# Mutating a Nanobody Against ThiS, Side Chain by Side Chain

Our target was the thiamine biosynthesis protein ThiS from Verrucomicrobiota.

Its sequence was: MKTVTVNGQPREVAASTAAELVEELGLPAPTVLVEINGKALHRSEWPTEAISEGGVIEILRVSAGG

The starting nanobody, numbered sequentially along its chain, was: QVQLVESGGGLVQPGGSLRLSCAASGSLSSMYTIGWYRQAPGEQRESVASMTRSGRTYYADSVKGRFTISRDNAKNTVALQMNSLKPEDTAVYYCHAFGDRGGDLSDYWGQGTQVTVSS

Predicted complex (target, then binder):
Amino acid sequence: MKTVTVNGQPREVAASTAAELVEELGLPAPTVLVEINGKALHRSEWPTEAISEGGVIEILRVSAGG
Amino acid sequence: QVQLVESGGGLVQPGGSLRLSCAASGSLSSMYTIGWYRQAPGEQRESVASMTRSGRTYYADSVKGRFTISRDNAKNTVALQMNSLKPEDTAVYYCHAFGDRGGDLSDYWGQGTQVTVSS
Repeated sequence: MKTVTVNGQPREVAASTAAELVEELGLPAPTVLVEINGKALHRSEWPTEAISEGGVIEILRVSAGG
Repeated sequence: QVQLVESGGGLVQPGGSLRLSCAASGSLSSMYTIGWYRQAPGEQRESVASMTRSGRTYYADSVKGRFTISRDNAKNTVALQMNSLKPEDTAVYYCHAFGDRGGDLSDYWGQGTQVTVSS
């Protein structure tokens, strides 16, 4: 387990990558965007982007386009 | 809005067991995760156990093998069975849910229930 911040809330997570974190949070992957430590991630980067102790993660819900 | 109310806390001797329960006013089955956090005096709130909508569970290393999270969708409750309790488990335990609210992601918190493990 490592301690990170998700949308301003401290969380202990087992995830090692952004992809694992989205899964651990139970989120439907197509509906969110992920930023780690100020870096906005393309979905192709999620499987390899590391989650580190003290990481600052912002997860945004994607608004439905009309 | 979802309201969460914990119960089942109390004073217990080391090695004992307690079962915490959390009742919700809204549907817990629609949440992405549900779970339990705890906070000891002077410390940050820490994750204890969580469960995803699909039933996957996650536990803090310090409680693995001793605590079990479960969900009863018919009763709209989540529970934490705590076995082999230690003095370091002494904390206020909070029920937690994570889900959508008005198109955004939101955390929902109960008011907490005290667990004290002392001889």

Every structure and outcome that follows came from computational prediction, assessed at the binding interface, and none was measured.

## Mutant 1: Positions 33 and 58

Let's begin with the nanobody's threonine 33 to leucine, in CDR1, and tyrosine 58 to proline, in CDR2. This mutant scored below the starting design, which remained our template, meaning the best design so far.

Thr33 had rested against the target's Leu25, and Tyr58 against its Ala14 and Glu24. Afterward, the nanobody could not be placed reliably on ThiS. Proline removes the aromatic ring and constrains the backbone, while leucine needs more room than threonine, so either could have been responsible.

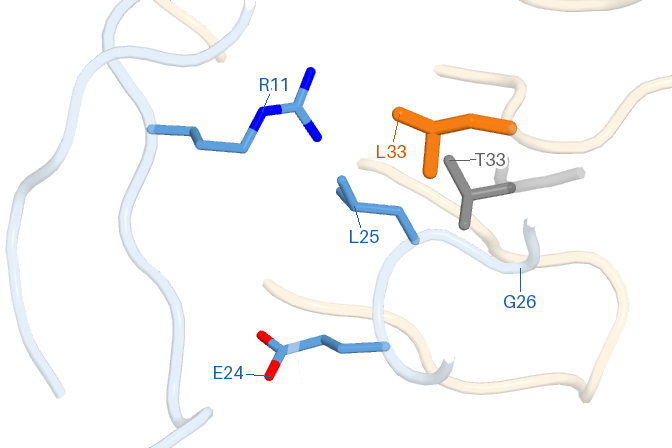
Threonine 33 to leucine, with the old side chain in gray, the new one in orange, and target residues Arg11, Glu24, Leu25 and Gly26 in blue. Throughout, dashed lines are the polar contacts of just the one model drawn; only those that persist from model to model count as bonds in the text.

## Mutant 2: Positions 52 and 56

Next came threonine 52 to asparagine and arginine 56 to lysine, both in CDR2. The pair was predicted to be beneficial, and this mutant became the template.

Thr52 had only grazed the target's Glu23, Glu24 and Gly26, whereas Asn52 made a hydrogen bond to the backbone of Glu23. Lys56 preserved the salt bridge that arginine had made with that same glutamate. Elsewhere, the nanobody's Ser47 gained a backbone hydrogen bond to target Glu12, and its Phe98 settled against target Arg11. The longer reach of asparagine's amide offered a plausible explanation, although neither mutation was tested alone.

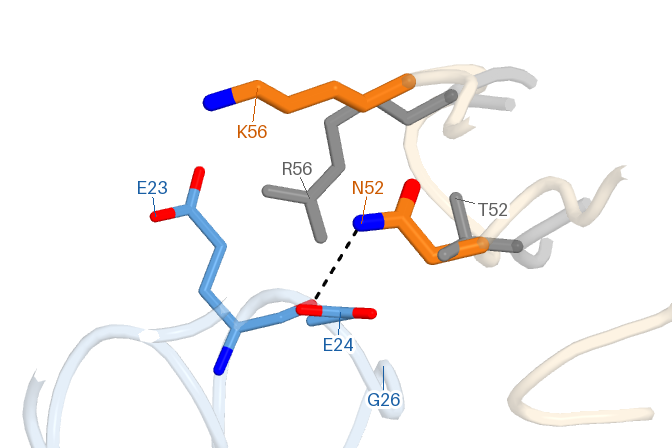
Threonine 52 to asparagine and arginine 56 to lysine, beside target residues Glu23, Glu24 and Gly26.

## Mutant 3: Position 96

Now to CDR3, where the mutation was histidine 96 to arginine. The mutant was predicted to bind more tightly and took over as the template.

You might have expected repulsion, because the histidine had been brushing the target's own Arg11. Arg96 did bring like charges close, but it also lay against Arg11 and hydrogen-bonded to the backbone of target Pro10. Around it, the nanobody's Tyr37 gained a hydrogen bond to the backbone of target Glu12, its Phe98 reached target Leu25, and its Glu46 no longer sat close to Glu12's negative charge. Apparently, a better fit along this strand of ThiS outweighed the repulsion.

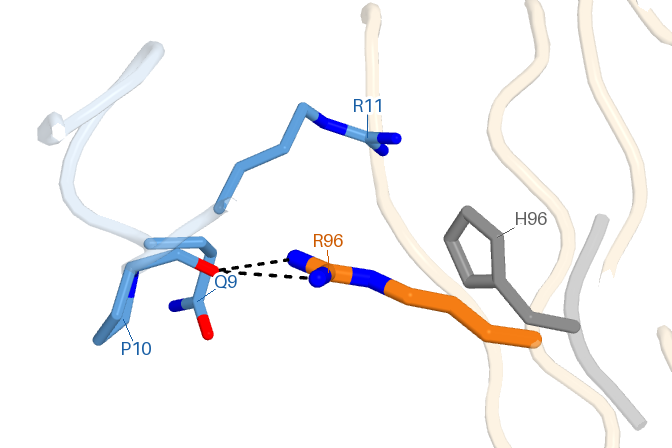
Histidine 96 to arginine, with target residues Gln9, Pro10 and Arg11.

## Mutant 4: Positions 58 and 96

This mutant combined tyrosine 58 to threonine with arginine 96 to isoleucine. It scored far below the template and was set aside.

Tyr58 had been leaning on the target's Glu24, while Arg96 engaged its Pro10 and Arg11. With the shorter replacements, no dependable complex emerged. Isoleucine's side chain cannot donate a hydrogen bond, and threonine offers less surface than tyrosine, so both may have contributed.

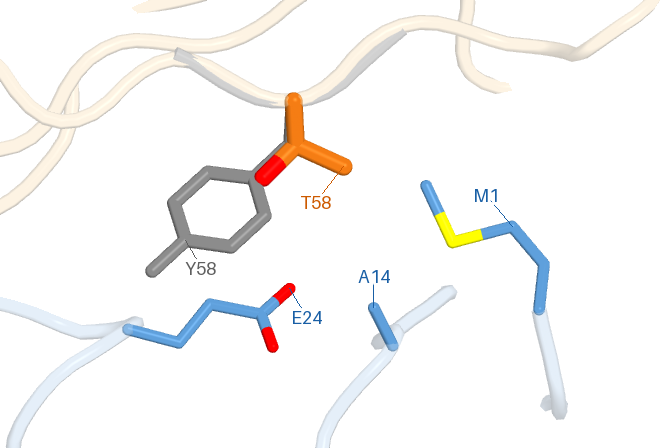
Tyrosine 58 to threonine, overlaid on the template's pose near target residues Met1, Ala14 and Glu24.

## Mutant 5: Position 105

What about leucine 105 to arginine, in CDR3? The calculation strongly disfavored it, and the leucine stayed.

Leu105 had nestled among the target's Leu27, Ile59 and Arg61, and with arginine there the binding arrangement became uncertain. The likely trouble was a positive charge pushed onto a greasy patch, right beside another positive charge.

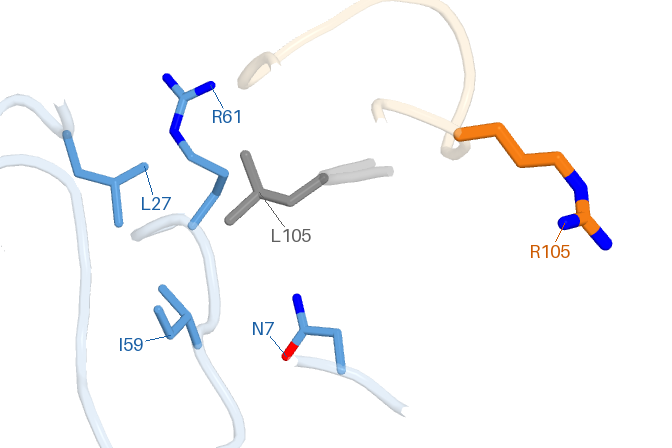
Leucine 105 to arginine, overlaid on the template's pose with target residues Asn7, Leu27, Ile59 and Arg61.

## Mutant 6: Positions 33 and 106

Here the mutations were threonine 33 to valine, in CDR1, and serine 106 to valine, in CDR3. This mutant scored above the template and replaced it.

The contacts did not really explain why. Val33 sat against target Leu25 as threonine had, position 106 had no consistent contact with ThiS before or after, and the nanobody's Leu105 even lost its packing against target Leu27. Trading threonine's hydroxyl for a methyl may have suited the nonpolar Leu25, but an indirect effect of Val106 was also possible.

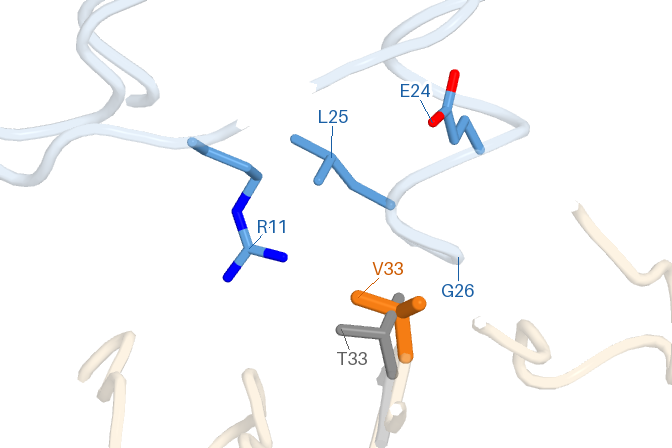
Threonine 33 to valine, among target residues Arg11, Glu24, Leu25 and Gly26.

## Mutant 7: Positions 33 and 96

Then came valine 33 to threonine and arginine 96 to histidine, each restoring a starting residue. The result was predicted to bind much more weakly, so the template stood.

Thr33 only skimmed the target around Leu25, where valine had packed. His96 made just glancing contact with target Arg11, and the hydrogen bond to target Pro10 was gone. The nanobody's Tyr37 also let go of the target's Glu12 backbone, and its Phe98 slipped off Leu25. Renewed contact between its Leu105 and target Leu27 evidently did not compensate.

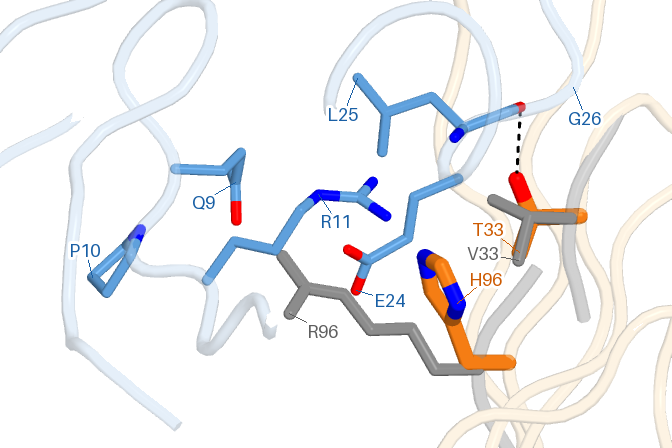
Valine 33 to threonine and arginine 96 to histidine, with target residues Gln9 to Arg11 and Glu24 to Gly26.

## Mutant 8: Positions 100 and 105

Consider aspartate 100 to asparagine with leucine 105 to isoleucine, both in CDR3. Together they were predicted to be strongly deleterious, and neither was kept.

Asp100 had formed a salt bridge with the target's Arg61, while Leu105 lay against its Ile59 and Arg61. Side-chain sizes hardly changed, yet the mutant found no convincing position on ThiS. The lost negative charge, the shifted branch point of isoleucine, or both could have accounted for that.

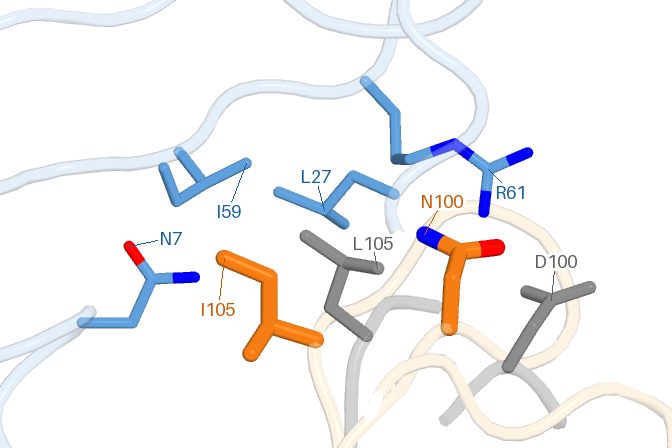
Aspartate 100 to asparagine and leucine 105 to isoleucine, overlaid on the template's pose with target residues Asn7, Leu27, Ile59 and Arg61.

## Mutant 9: Positions 32 and 103

The next pair was tyrosine 32 to glutamine, in CDR1, and glycine 103 to tyrosine, in CDR3. It scored far below the template and was dropped.

Tyr32 had covered the target loop of Gly26, Leu27 and Pro28, and Gly103 had made a backbone hydrogen bond to target Arg61. The new complex was too uncertain to read. Glutamine may have been a poor substitute for a flat ring, or CDR3 may have needed glycine's small size and flexibility.

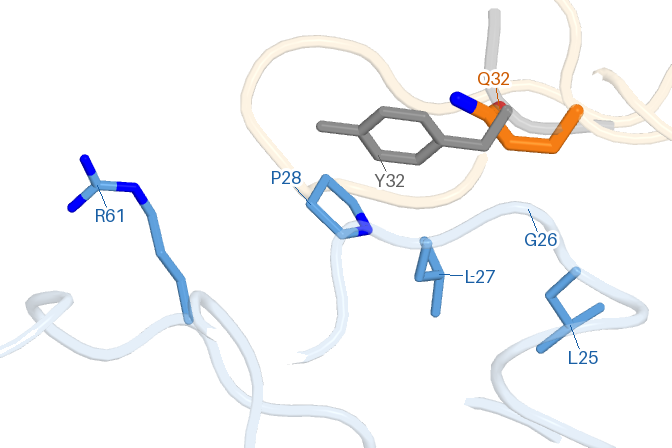
Tyrosine 32 to glutamine, with target residues Leu25 to Pro28 and Arg61.

## Mutant 10: Position 96

This time, arginine 96 to histidine came by itself. It was strongly disfavored by the calculation, and Arg96 was retained.

As in mutant 7, histidine gave up the hydrogen bond to target Pro10 and most of the contact with target Arg11. Again the nanobody's Tyr37 and Phe98 lost their respective holds on target Glu12 and Leu25, while its Leu105 regained target Leu27. So this mutation sufficed for a large loss even with Val33 present, suggesting that Arg96 also helped seat its neighbors.

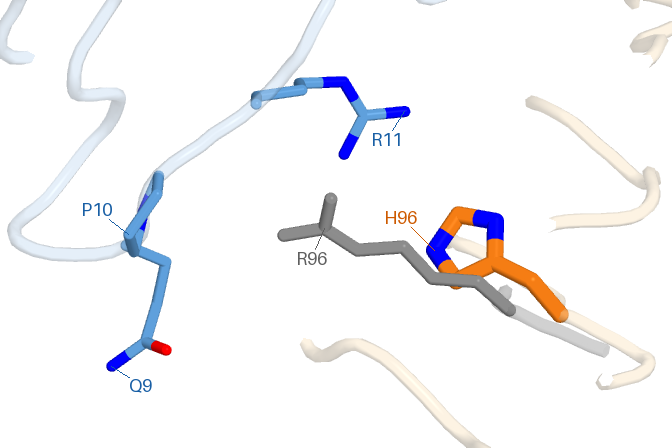
Arginine 96 to histidine, beside target residues Gln9, Pro10 and Arg11.

## Mutant 11: Position 100

What about aspartate 100 to glutamate? This was predicted to be neutral, and the template kept its aspartate.

Glu100 maintained the salt bridge to target Arg61 and added some packing against it, with no clear benefit. The position seemed to accept an extra methylene when the negative charge was preserved.

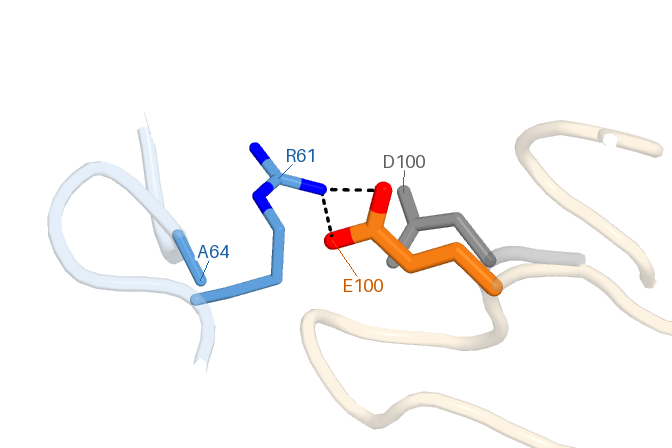
Aspartate 100 to glutamate, with target residues Arg61 and Ala64.

## Mutant 12: Positions 103 and 105

Still in CDR3, we had glycine 103 to isoleucine and leucine 105 to proline. Binding was predicted to be much weaker, so the template was unchanged.

Gly103 had hydrogen-bonded to target Arg61, and Leu105 had fitted against that arginine and target Ile59. No trustworthy placement survived the mutations. Both new residues restrict the backbone, so a distorted loop was a reasonable guess, though their effects could not be separated.

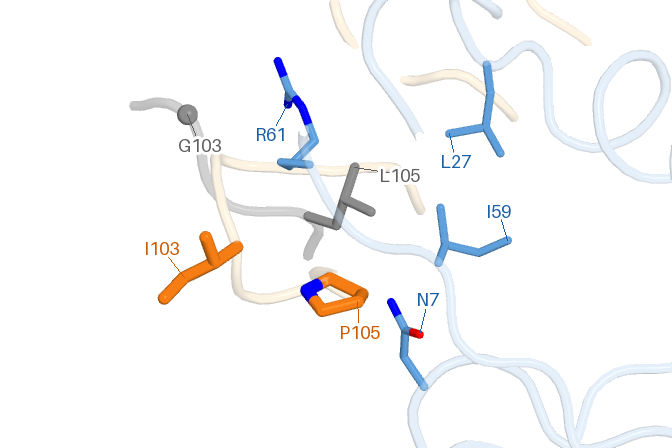
Glycine 103 to isoleucine and leucine 105 to proline, overlaid on the template's pose with target residues Asn7, Leu27, Ile59 and Arg61.

## Mutant 13: Position 100

Next was aspartate 100 to tryptophan. It scored far below the template and was discarded.

Tryptophan could not replace the salt bridge to target Arg61, and the prediction no longer settled on a clear binding mode. An aromatic ring can stack on arginine, but the contrast with glutamate suggested that charge mattered more here.

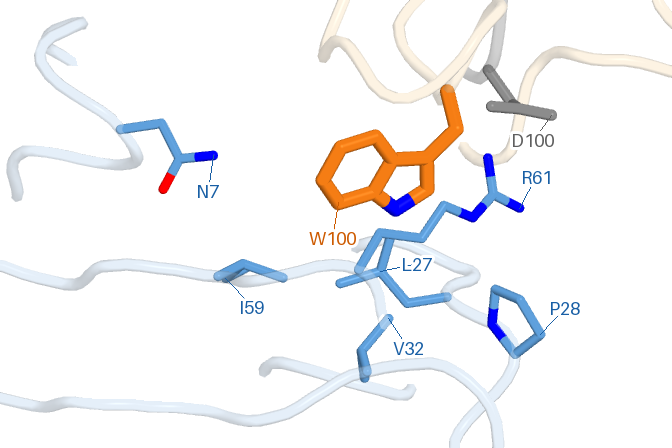
Aspartate 100 to tryptophan, with target residues including Leu27, Ile59 and Arg61.

## Mutant 14: Positions 59 and 100

This mutant paired tyrosine 59 to asparagine, in CDR2, with aspartate 100 to isoleucine. The calculation heavily disfavored it, and neither mutation went forward.

The nanobody's Tyr59 had scarcely met target Met1, whereas Asp100 had been paired with target Arg61. The mutant's position on ThiS was unresolved. The missing salt bridge was the likelier cause, although a structural role for Tyr59 could not be excluded.

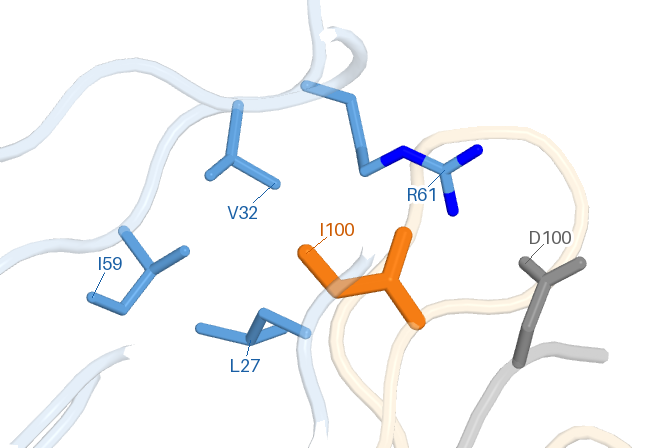
Aspartate 100 to isoleucine, overlaid on the template's pose with target residues Leu27, Val32, Ile59 and Arg61.

## Mutant 15: Positions 32 and 105

Now take tyrosine 32 to arginine with leucine 105 to phenylalanine. The combination was predicted to be highly deleterious, leaving the template in place.

Tyr32 had lain across the target's Gly26 to Pro28, and Leu105 against its Ile59 and Arg61. No new contacts could be assigned with confidence. Arginine may have suited that nonpolar loop poorly, or phenylalanine may have crowded the space that leucine filled.

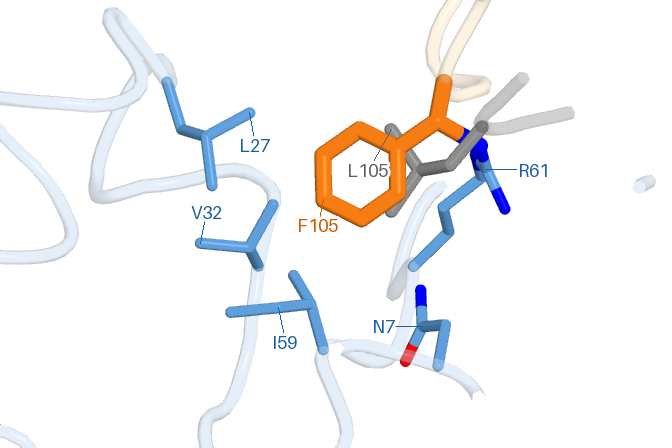
Leucine 105 to phenylalanine, with target residues including Leu27, Ile59 and Arg61.

## Mutant 16: Positions 96 and 100

Here we had arginine 96 to aspartate and aspartate 100 to tyrosine. The mutant scored far below the template and was not adopted.

Aspartate might seem a natural partner for target Arg11, but Asp96 hardly reached it and lost the hydrogen bond to target Pro10. Tyr100 rested against target Arg61 without a salt bridge. Meanwhile, the nanobody's Phe98 left target Leu27, and its Leu105 traded Arg61 for Leu27. Lost reach at 96 and lost charge at 100 could each have contributed.

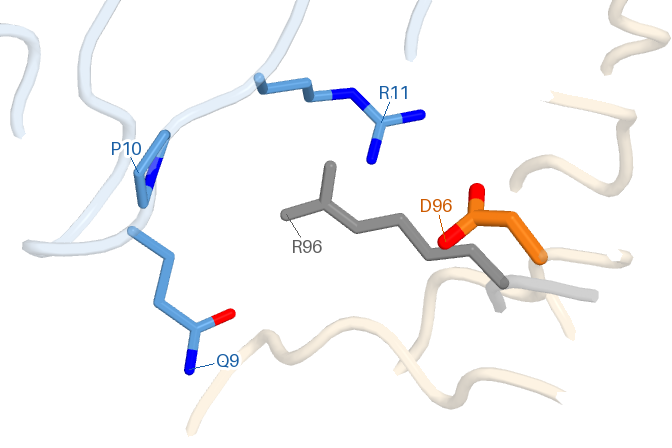
Arginine 96 to aspartate, with target residues Gln9, Pro10 and Arg11.

## Mutant 17: Position 32

Then tyrosine 32 to arginine appeared on its own. It was predicted to bind far more weakly than the template, which kept its tyrosine.

Without the ring over the target's Gly26, Leu27 and Pro28, the nanobody again lacked a reliable placement, consistent with that loop preferring an aromatic face. This mutation alone could therefore have explained mutant 15, leaving the effect of Phe105 unknown.

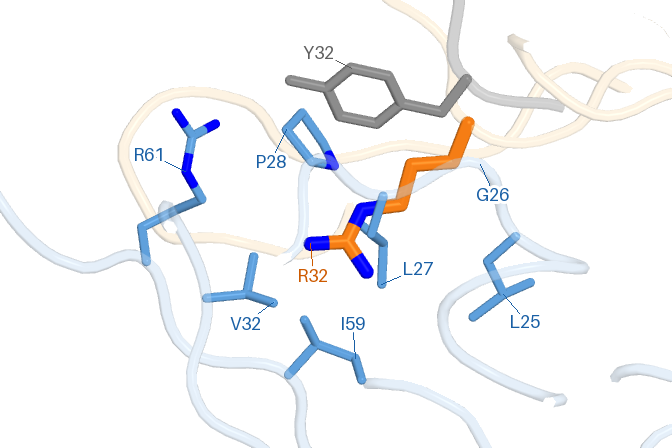
Tyrosine 32 to arginine, overlaid on the template's pose with target residues including Gly26, Leu27, Pro28 and Arg61.

## What ThiS Asked of a Binder

The best design overall was mutant 6, carrying Val33, Asn52, Lys56, Arg96 and Val106. It scored far above the starting nanobody, and its interface was predicted with confidence.

Its sequence was: QVQLVESGGGLVQPGGSLRLSCAASGSLSSMYVIGWYRQAPGEQRESVASMNRSGKTYYADSVKGRFTISRDNAKNTVALQMNSLKPEDTAVYYCRAFGDRGGDLVDYWGQGTQVTVSS

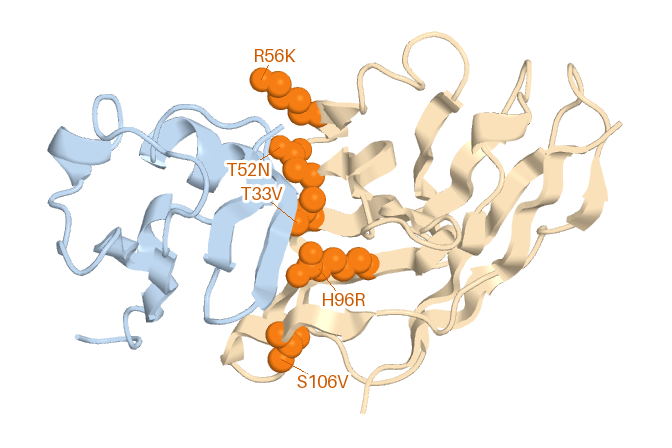
The whole final complex, with ThiS in pale blue, the nanobody in pale orange, and the side chains that differ from the start as orange spheres.

So what should you take away? Along the target strand from Pro10 to Glu12, the predictions favored arginine at nanobody position 96, a long hydrogen-bond donor able to reach the backbone. In the final model, the nanobody's Tyr37 and Ser47 also bonded to target Glu12, and its Asp107 formed a salt bridge with target Arg11, perhaps easing the repulsion between the arginines.

Across the target's Leu25 to Pro28, they favored aromatic and nonpolar surfaces, supplied by the nanobody's Tyr32, Val33 and Phe98, although Phe98 was never varied. Nearby, Asn52 and Lys56 met target Glu23, and Tyr58 covered target Glu24. The gains involving Val33, Asn52 and Lys56 came from paired mutations, so individual credit remained uncertain.

Around the target's Ile59 and Arg61, they favored an acid at position 100, either aspartate or glutamate, together with leucine at 105 and, more tentatively, glycine at 103.

What they disfavored was arginine at 32 or 105, and every mutant that shortened Arg96, removed the charge at 100, or put proline at a contact position. Whether any of these designs really binds ThiS remains a question for experiment.